# Substitutions in a nanobody against the PB1 domain of neutrophil cytosol factor 4

The target is the PB1 domain of mouse neutrophil cytosol factor 4.

Target sequence: TNWLRCYFYEDTGKTIKDIAVEEDLSSTPLFKDLLALMRREFQREDIALSYQDAEGDLVRLLSDEDVGLMVKQARGLPSQKRLFPWKLHVTQK

Starting nanobody, numbered sequentially along the chain: AVQLQASGGGFVQPGGSLRLSCAASGFTFSDADMNWFRQAPGKEREFVSEIWGDDGLIYYADSVKGRFTISRDNSKNTVYLQMNSLRAEDTATYYCAKDPDEPSSSGQNYYWGQGTQVTVSS

All structures and binding effects are computed rather than measured, and may be mistaken.

## P100N

Introduced into the binder's CDR3, P100N gives a predicted affinity that is compromised. In the parent, the best design so far, P100 rests against target I16 while its backbone hydrogen-bonds to target R5. The asparagine variant cannot be placed reliably on the target, so no new contacts explain the loss. The starting design remains the parent.

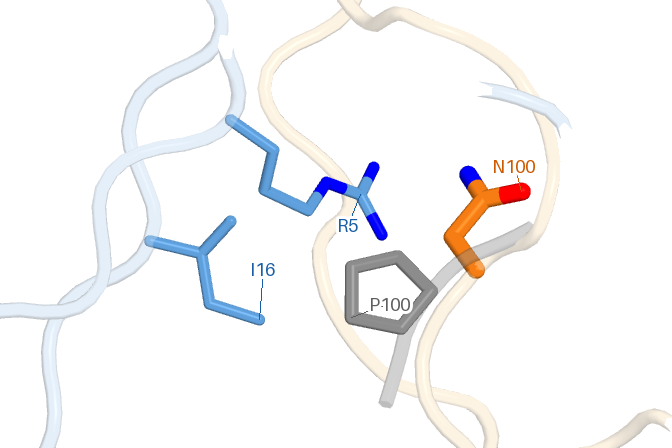
P100N beside target R5 and I16, with the old side chain in gray, the new one in orange and target residues in blue. In every panel, a dashed line is a polar contact in that particular model; a bond that most other predictions lack is treated as absent in the text.

## P100D

Scoring P100D suggests essentially unchanged binding to the target. Aspartate keeps the backbone hydrogen bond to target R5 but gives up the contact with I16. Gains elsewhere, including a hydrogen bond from binder D55 to target Q52, may offset this. Proline is retained.

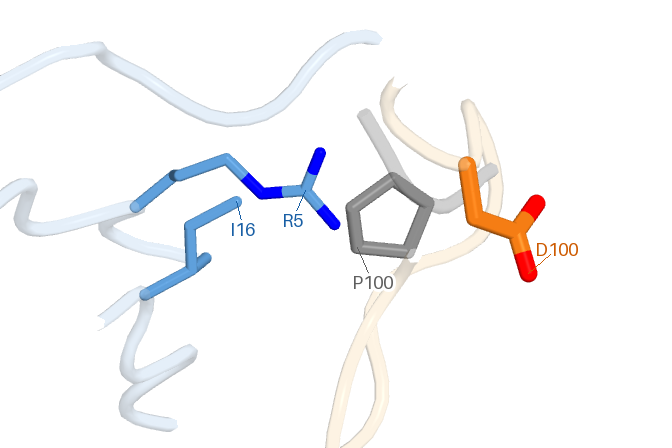
P100D with target R5 and I16.

## P103D

For P103D, further along CDR3, the predicted call is worse binding. The proline ring lies against target W3, D18 and F84, whereas the variant yields no dependable model of the complex. A carboxylate plausibly sits poorly between aromatic rings and another acid. The substitution is dropped.

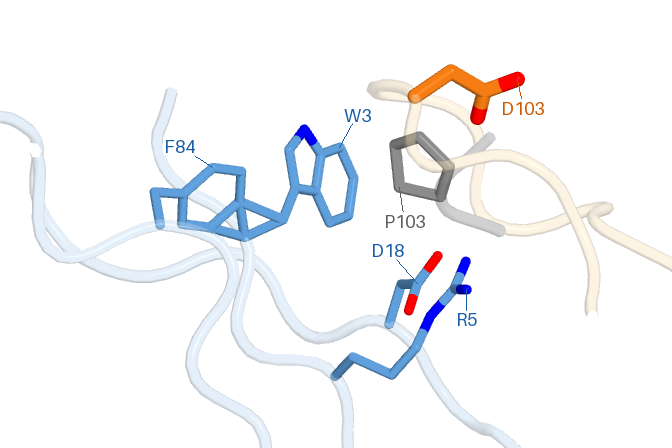
P103D among target W3, R5, D18 and F84.

## P103V

Assuming the binder acquires P103V, the complex is expected to be about as stable as before. Valine still meets target W3 and D18, and touches L83 in place of F84. Together with the aspartate result, this suggests that the site asks for a compact nonpolar group, which need not be a ring. The parent keeps P103.

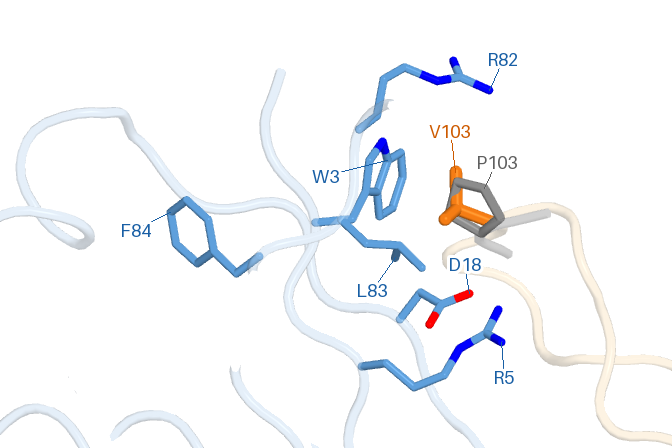
P103V with target W3, D18, L83 and F84.

## P100T

In the P100T variant, the binder's modelled hold on the target is about the same. Threonine preserves the backbone hydrogen bond to target R5 and adds one from its hydroxyl. The binder shifts, bringing its CDR1 to target K81 while its framework residues E46 and F47 lose their contacts with target T12. The exchange appears to be even, and it is not carried forward.

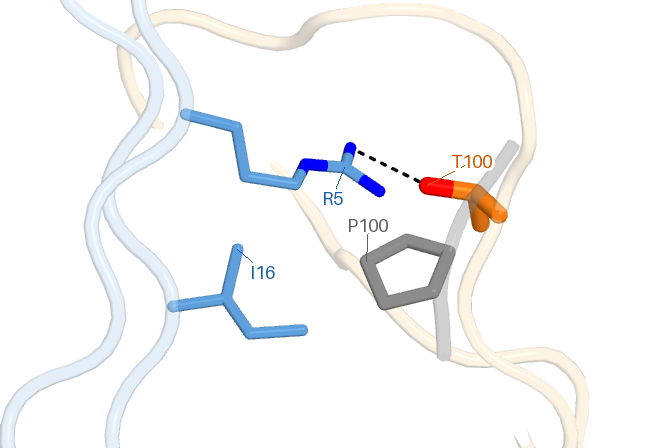
P100T next to target R5 and I16.

## P100S

The computed verdict on P100S is unchanged binding. Serine, like aspartate and threonine, maintains the backbone bond to target R5 without proline's contact with I16. That packing therefore seems dispensable in this parent, which leaves the asparagine result unexplained. Proline stays.

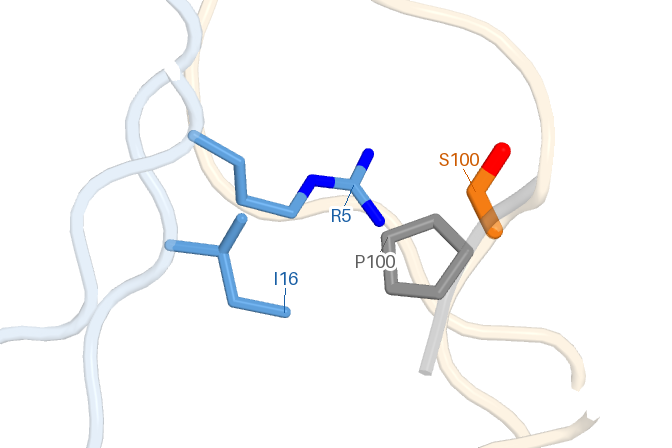
P100S alongside target R5 and I16.

## D55S

Introduced into CDR2, D55S gives a predicted affinity that is conserved. The aspartate only grazes target E55 and G56; serine settles against G56 and hydrogen-bonds to target Q52. Neither these contacts nor the removal of a charge near a target acid brings a net benefit, and the parent stands.

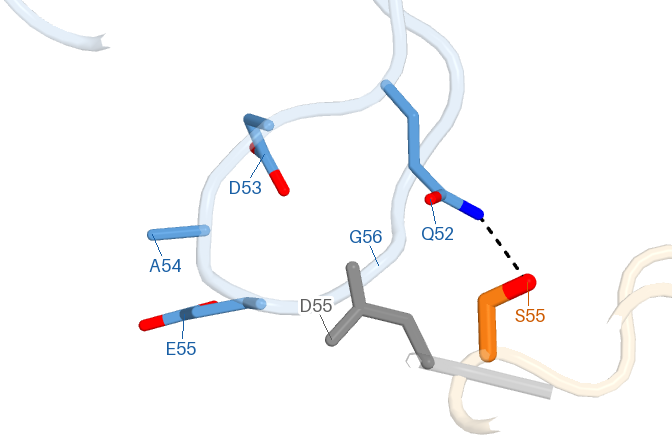
D55S facing the target segment from Q52 to G56.

## D55T

Scoring D55T likewise suggests little change in binding. Where aspartate skims the surface, threonine both leans on target Q52 and hydrogen-bonds to it. Binder position 55 appears to accept several small polar side chains equally, and D55 is kept.

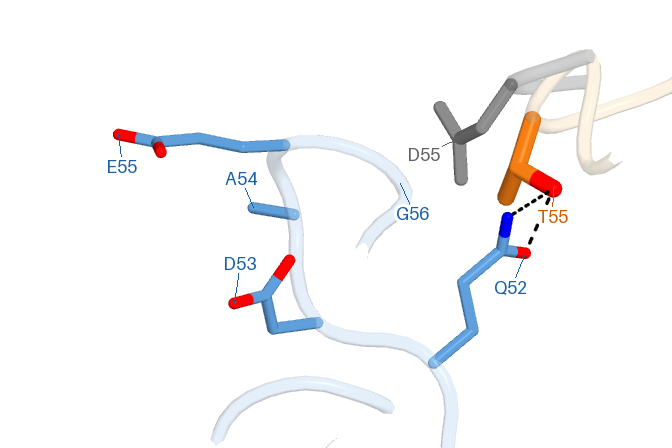
D55T with target Q52, D53, A54, E55 and G56.

## D99E

For D99E, in CDR3, the predicted call is slightly better binding. Aspartate forms a salt bridge with target K14 and touches I16. Glutamate, longer by a methylene, instead pairs with target R5 and K87, and lies against Y7 while hydrogen-bonding to it. The extra reach probably opens this basic patch to the carboxylate. The binder also shifts and loses contacts, including the hydrogen bond from its N35 to target K14, which may be why the gain is small. D99E enters the parent.

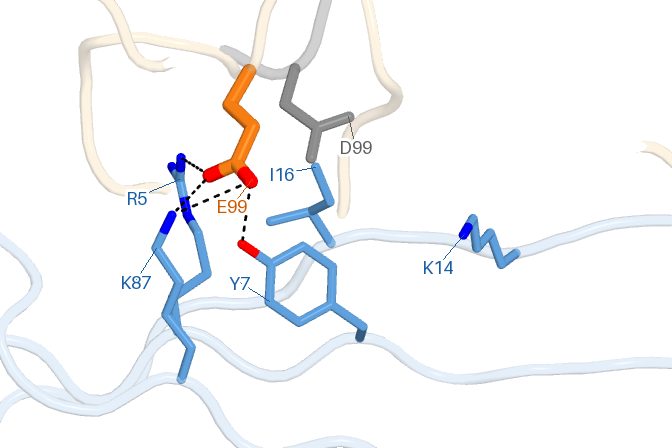
D99E among target R5, Y7, K14, I16 and K87.

## N109Y

Assuming this parent acquires N109Y, the complex is predicted to be less stable. The CDR3 asparagine makes only glancing contact with target K14, and no trustworthy bound arrangement emerges for tyrosine. The large ring might crowd the interface or alter the loop, but the contacts cannot settle this. N109 is retained.

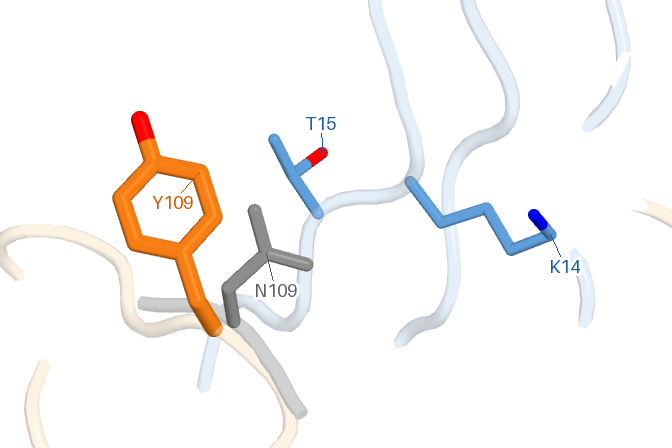
N109Y near target K14 and T15.

## W52G

In the W52G variant, the binder's predicted hold on the target is stronger. The CDR2 tryptophan lies against target R82 and K87, whereas glycine makes no persistent contact. The binder repositions, giving up salt bridges from its D33 to target R82 and from its E50 to target K87. In return, binder E46 again touches target T12, and binder F47 recovers its backbone-to-backbone hydrogen bond with that residue. A reasonable inference is that the bulky indole prevents a better overall fit, despite making contacts of its own. The parent becomes W52G/D99E.

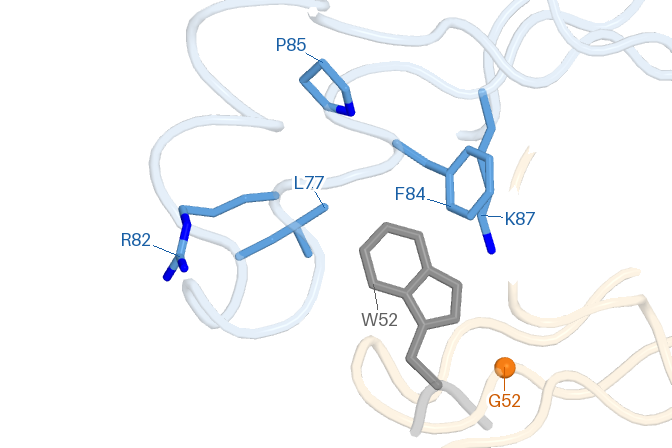
W52G with target L77, R82, F84, P85 and K87.

## Y59W

The computed verdict on Y59W, in CDR2, is reduced binding. Tyrosine touches both Y9 and L58 of the target, while tryptophan keeps only L58. The larger ring seems a poorer match to the surface beside target Y9, although contacts also change elsewhere. The substitution is discarded.

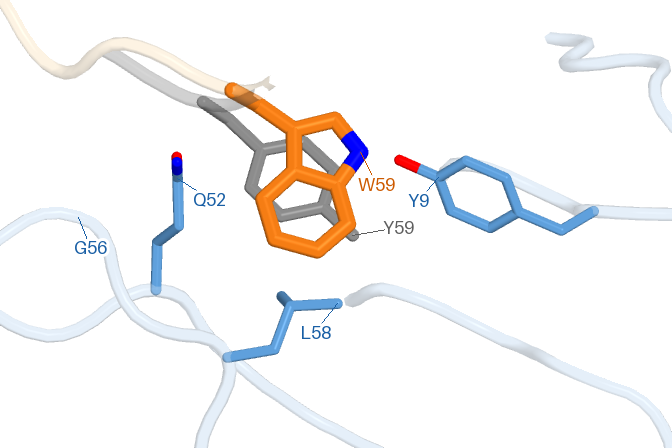
Y59W beside target Y9, Q52, G56 and L58.

## Y59Q

Introduced into the binder, Y59Q gives a predicted affinity that is improved. Aromatic packing against target Y9 and L58 gives way to hydrogen bonds with target Y9 and K14. A flexible amide can engage both a phenolic hydroxyl and a lysine amine, so this site appears to reward polar pairing over ring size. The gain comes despite binder E44 now lying near the like charge of target D11. The parent becomes W52G/Y59Q/D99E.

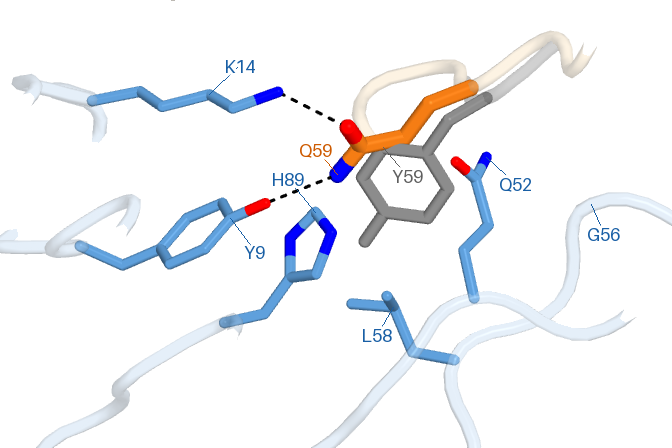
Y59Q with target Y9, K14, L58 and neighbouring residues.

## Q108D

Scoring Q108D suggests binding on a par with the parent. The CDR3 glutamine contacts target I16 and D18 and hydrogen-bonds to the latter; aspartate has no lasting partner. A new salt bridge from binder D101 to target K81, and the separation of binder E44 from target D11, may compensate. Q108 remains.

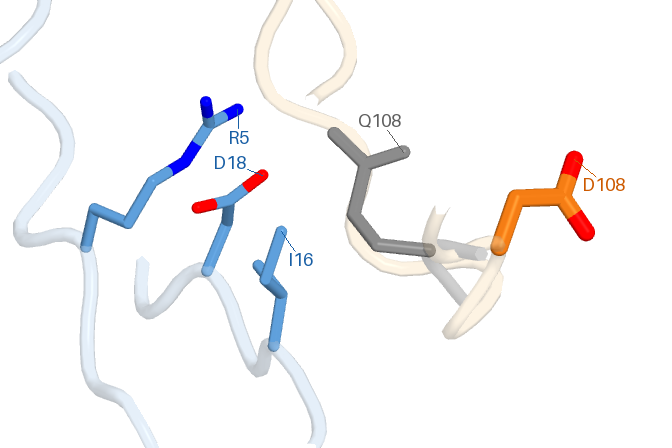
Q108D near target R5, I16 and D18.

## E99W

For E99W, the predicted call is far worse binding. In the parent, glutamate forms a salt bridge with target R5, hydrogen-bonds to Y7 and lies against Y7 and I16. Tryptophan covers target R5, I16 and D18 but replaces neither polar interaction, and the binder moves, pulling its framework from target T12. With both acids serviceable here, the position probably depends on negative charge, though added bulk may share the blame. E99 is kept.

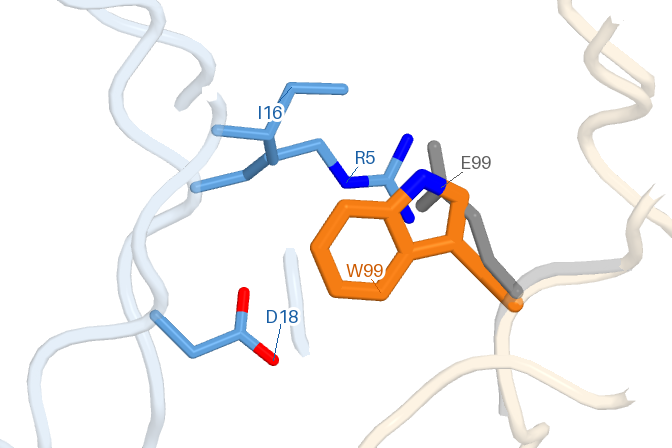
E99W with target R5, I16 and D18, the old binder being superimposed on the new pose.

## D31Q

Assuming the binder acquires D31Q in CDR1, the modelled complex is about as stable as before. Aspartate has no consistent target contact in this parent. Glutamine hydrogen-bonds to target K81, but through its backbone, so the side chain appears to matter little. The parent is unchanged.

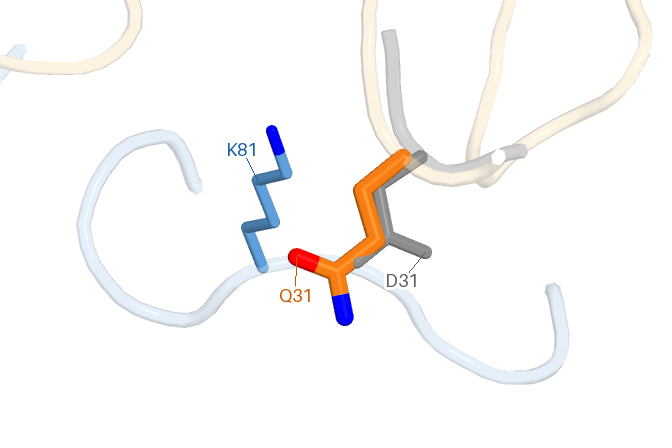
D31Q beside target K81.

## D54E

In the D54E variant, the binder's computed hold on the target is essentially unchanged. The CDR2 aspartate only brushes target P78 and R82, and the longer glutamate reaches far enough to lie against K81. This contact with a target loop brings no evident advantage, and D54 stays.

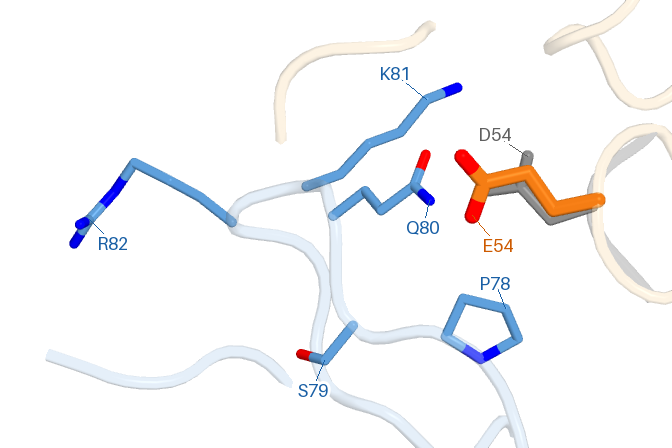
D54E along the target stretch from P78 to R82.

## D54G

The predicted verdict on D54G is also unchanged binding. Glycine retains only a faint contact with target P78, while binder D31 forms a salt bridge with target R82. Since lengthening and removing the side chain are both tolerated, position 54 probably contributes little. The substitution is not adopted.

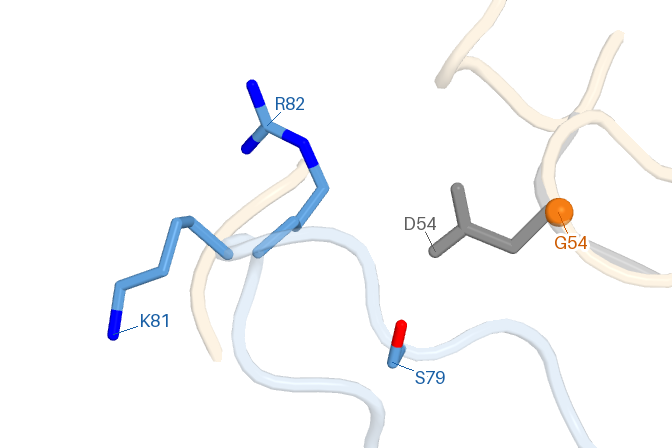
D54G with target S79, K81 and R82.

## P100T in W52G/Y59Q/D99E

Introduced into the present parent, P100T gives a predicted affinity that is severely compromised. Locally, threonine behaves as in the earlier round, keeping proline's backbone bond to target R5 and adding a side-chain bond. Elsewhere, however, binder Q59 loses its hydrogen bonds to target Y9 and K14. Proline's rigidity may help to maintain the geometry these bonds require, which would explain why the starting design, lacking Q59, tolerates the same substitution. P100 is retained.

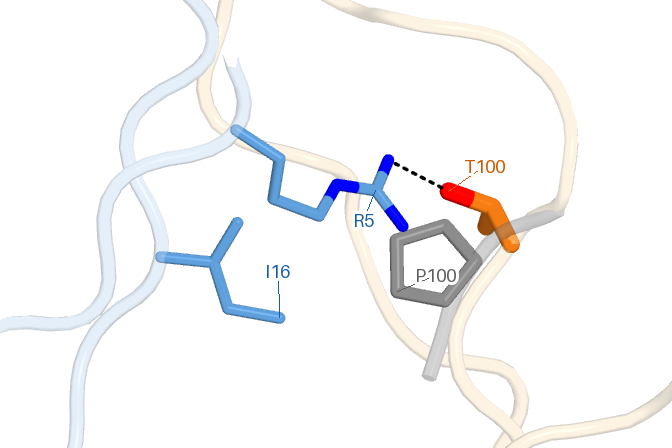
P100T in the W52G/Y59Q/D99E parent, with target R5 and I16.

## What the target asks of a binder

The best design of the series is W52G/Y59Q/D99E, which is predicted to bind far better than the start and has a confidently modelled interface.

Its sequence is: AVQLQASGGGFVQPGGSLRLSCAASGFTFSDADMNWFRQAPGKEREFVSEIGGDDGLIQYADSVKGRFTISRDNSKNTVYLQMNSLRAEDTATYYCAKEPDEPSSSGQNYYWGQGTQVTVSS

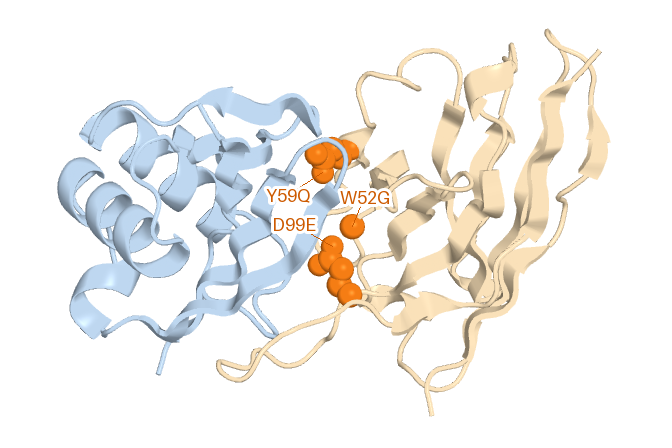
The whole complex, with the target in pale blue, the binder in pale orange and side chains that differ from the start as orange spheres.

The predictions favor a binder that meets the target's strands with well-placed polar groups. Binder position 99 is best served by an acid, with glutamate slightly ahead, engaging target R5 and Y7. Position 59 prefers glutamine to either aromatic residue tried, bonding to target Y9 and K14. At position 52, glycine is favored over tryptophan, in an arrangement where binder E46 and F47 meet target T12. Salt bridges from binder E50 to target K14, and from binder D33 and D55 to target K87, accompany these contacts, although E50 and D33 are not varied.

In CDR3, the models favor proline at 100, its backbone bonded to target R5, and a compact nonpolar residue at 103 against target W3. Binder positions 31, 54, 55 and 108 tolerate the substitutions tried. The choices to avoid are tryptophan at 59 or 99, tyrosine at 109, aspartate at 103 and asparagine at 100. Threonine at 100 joins them once W52G/Y59Q/D99E is in place, so a substitution predicted to be neutral in one parent needs reassessing in the next.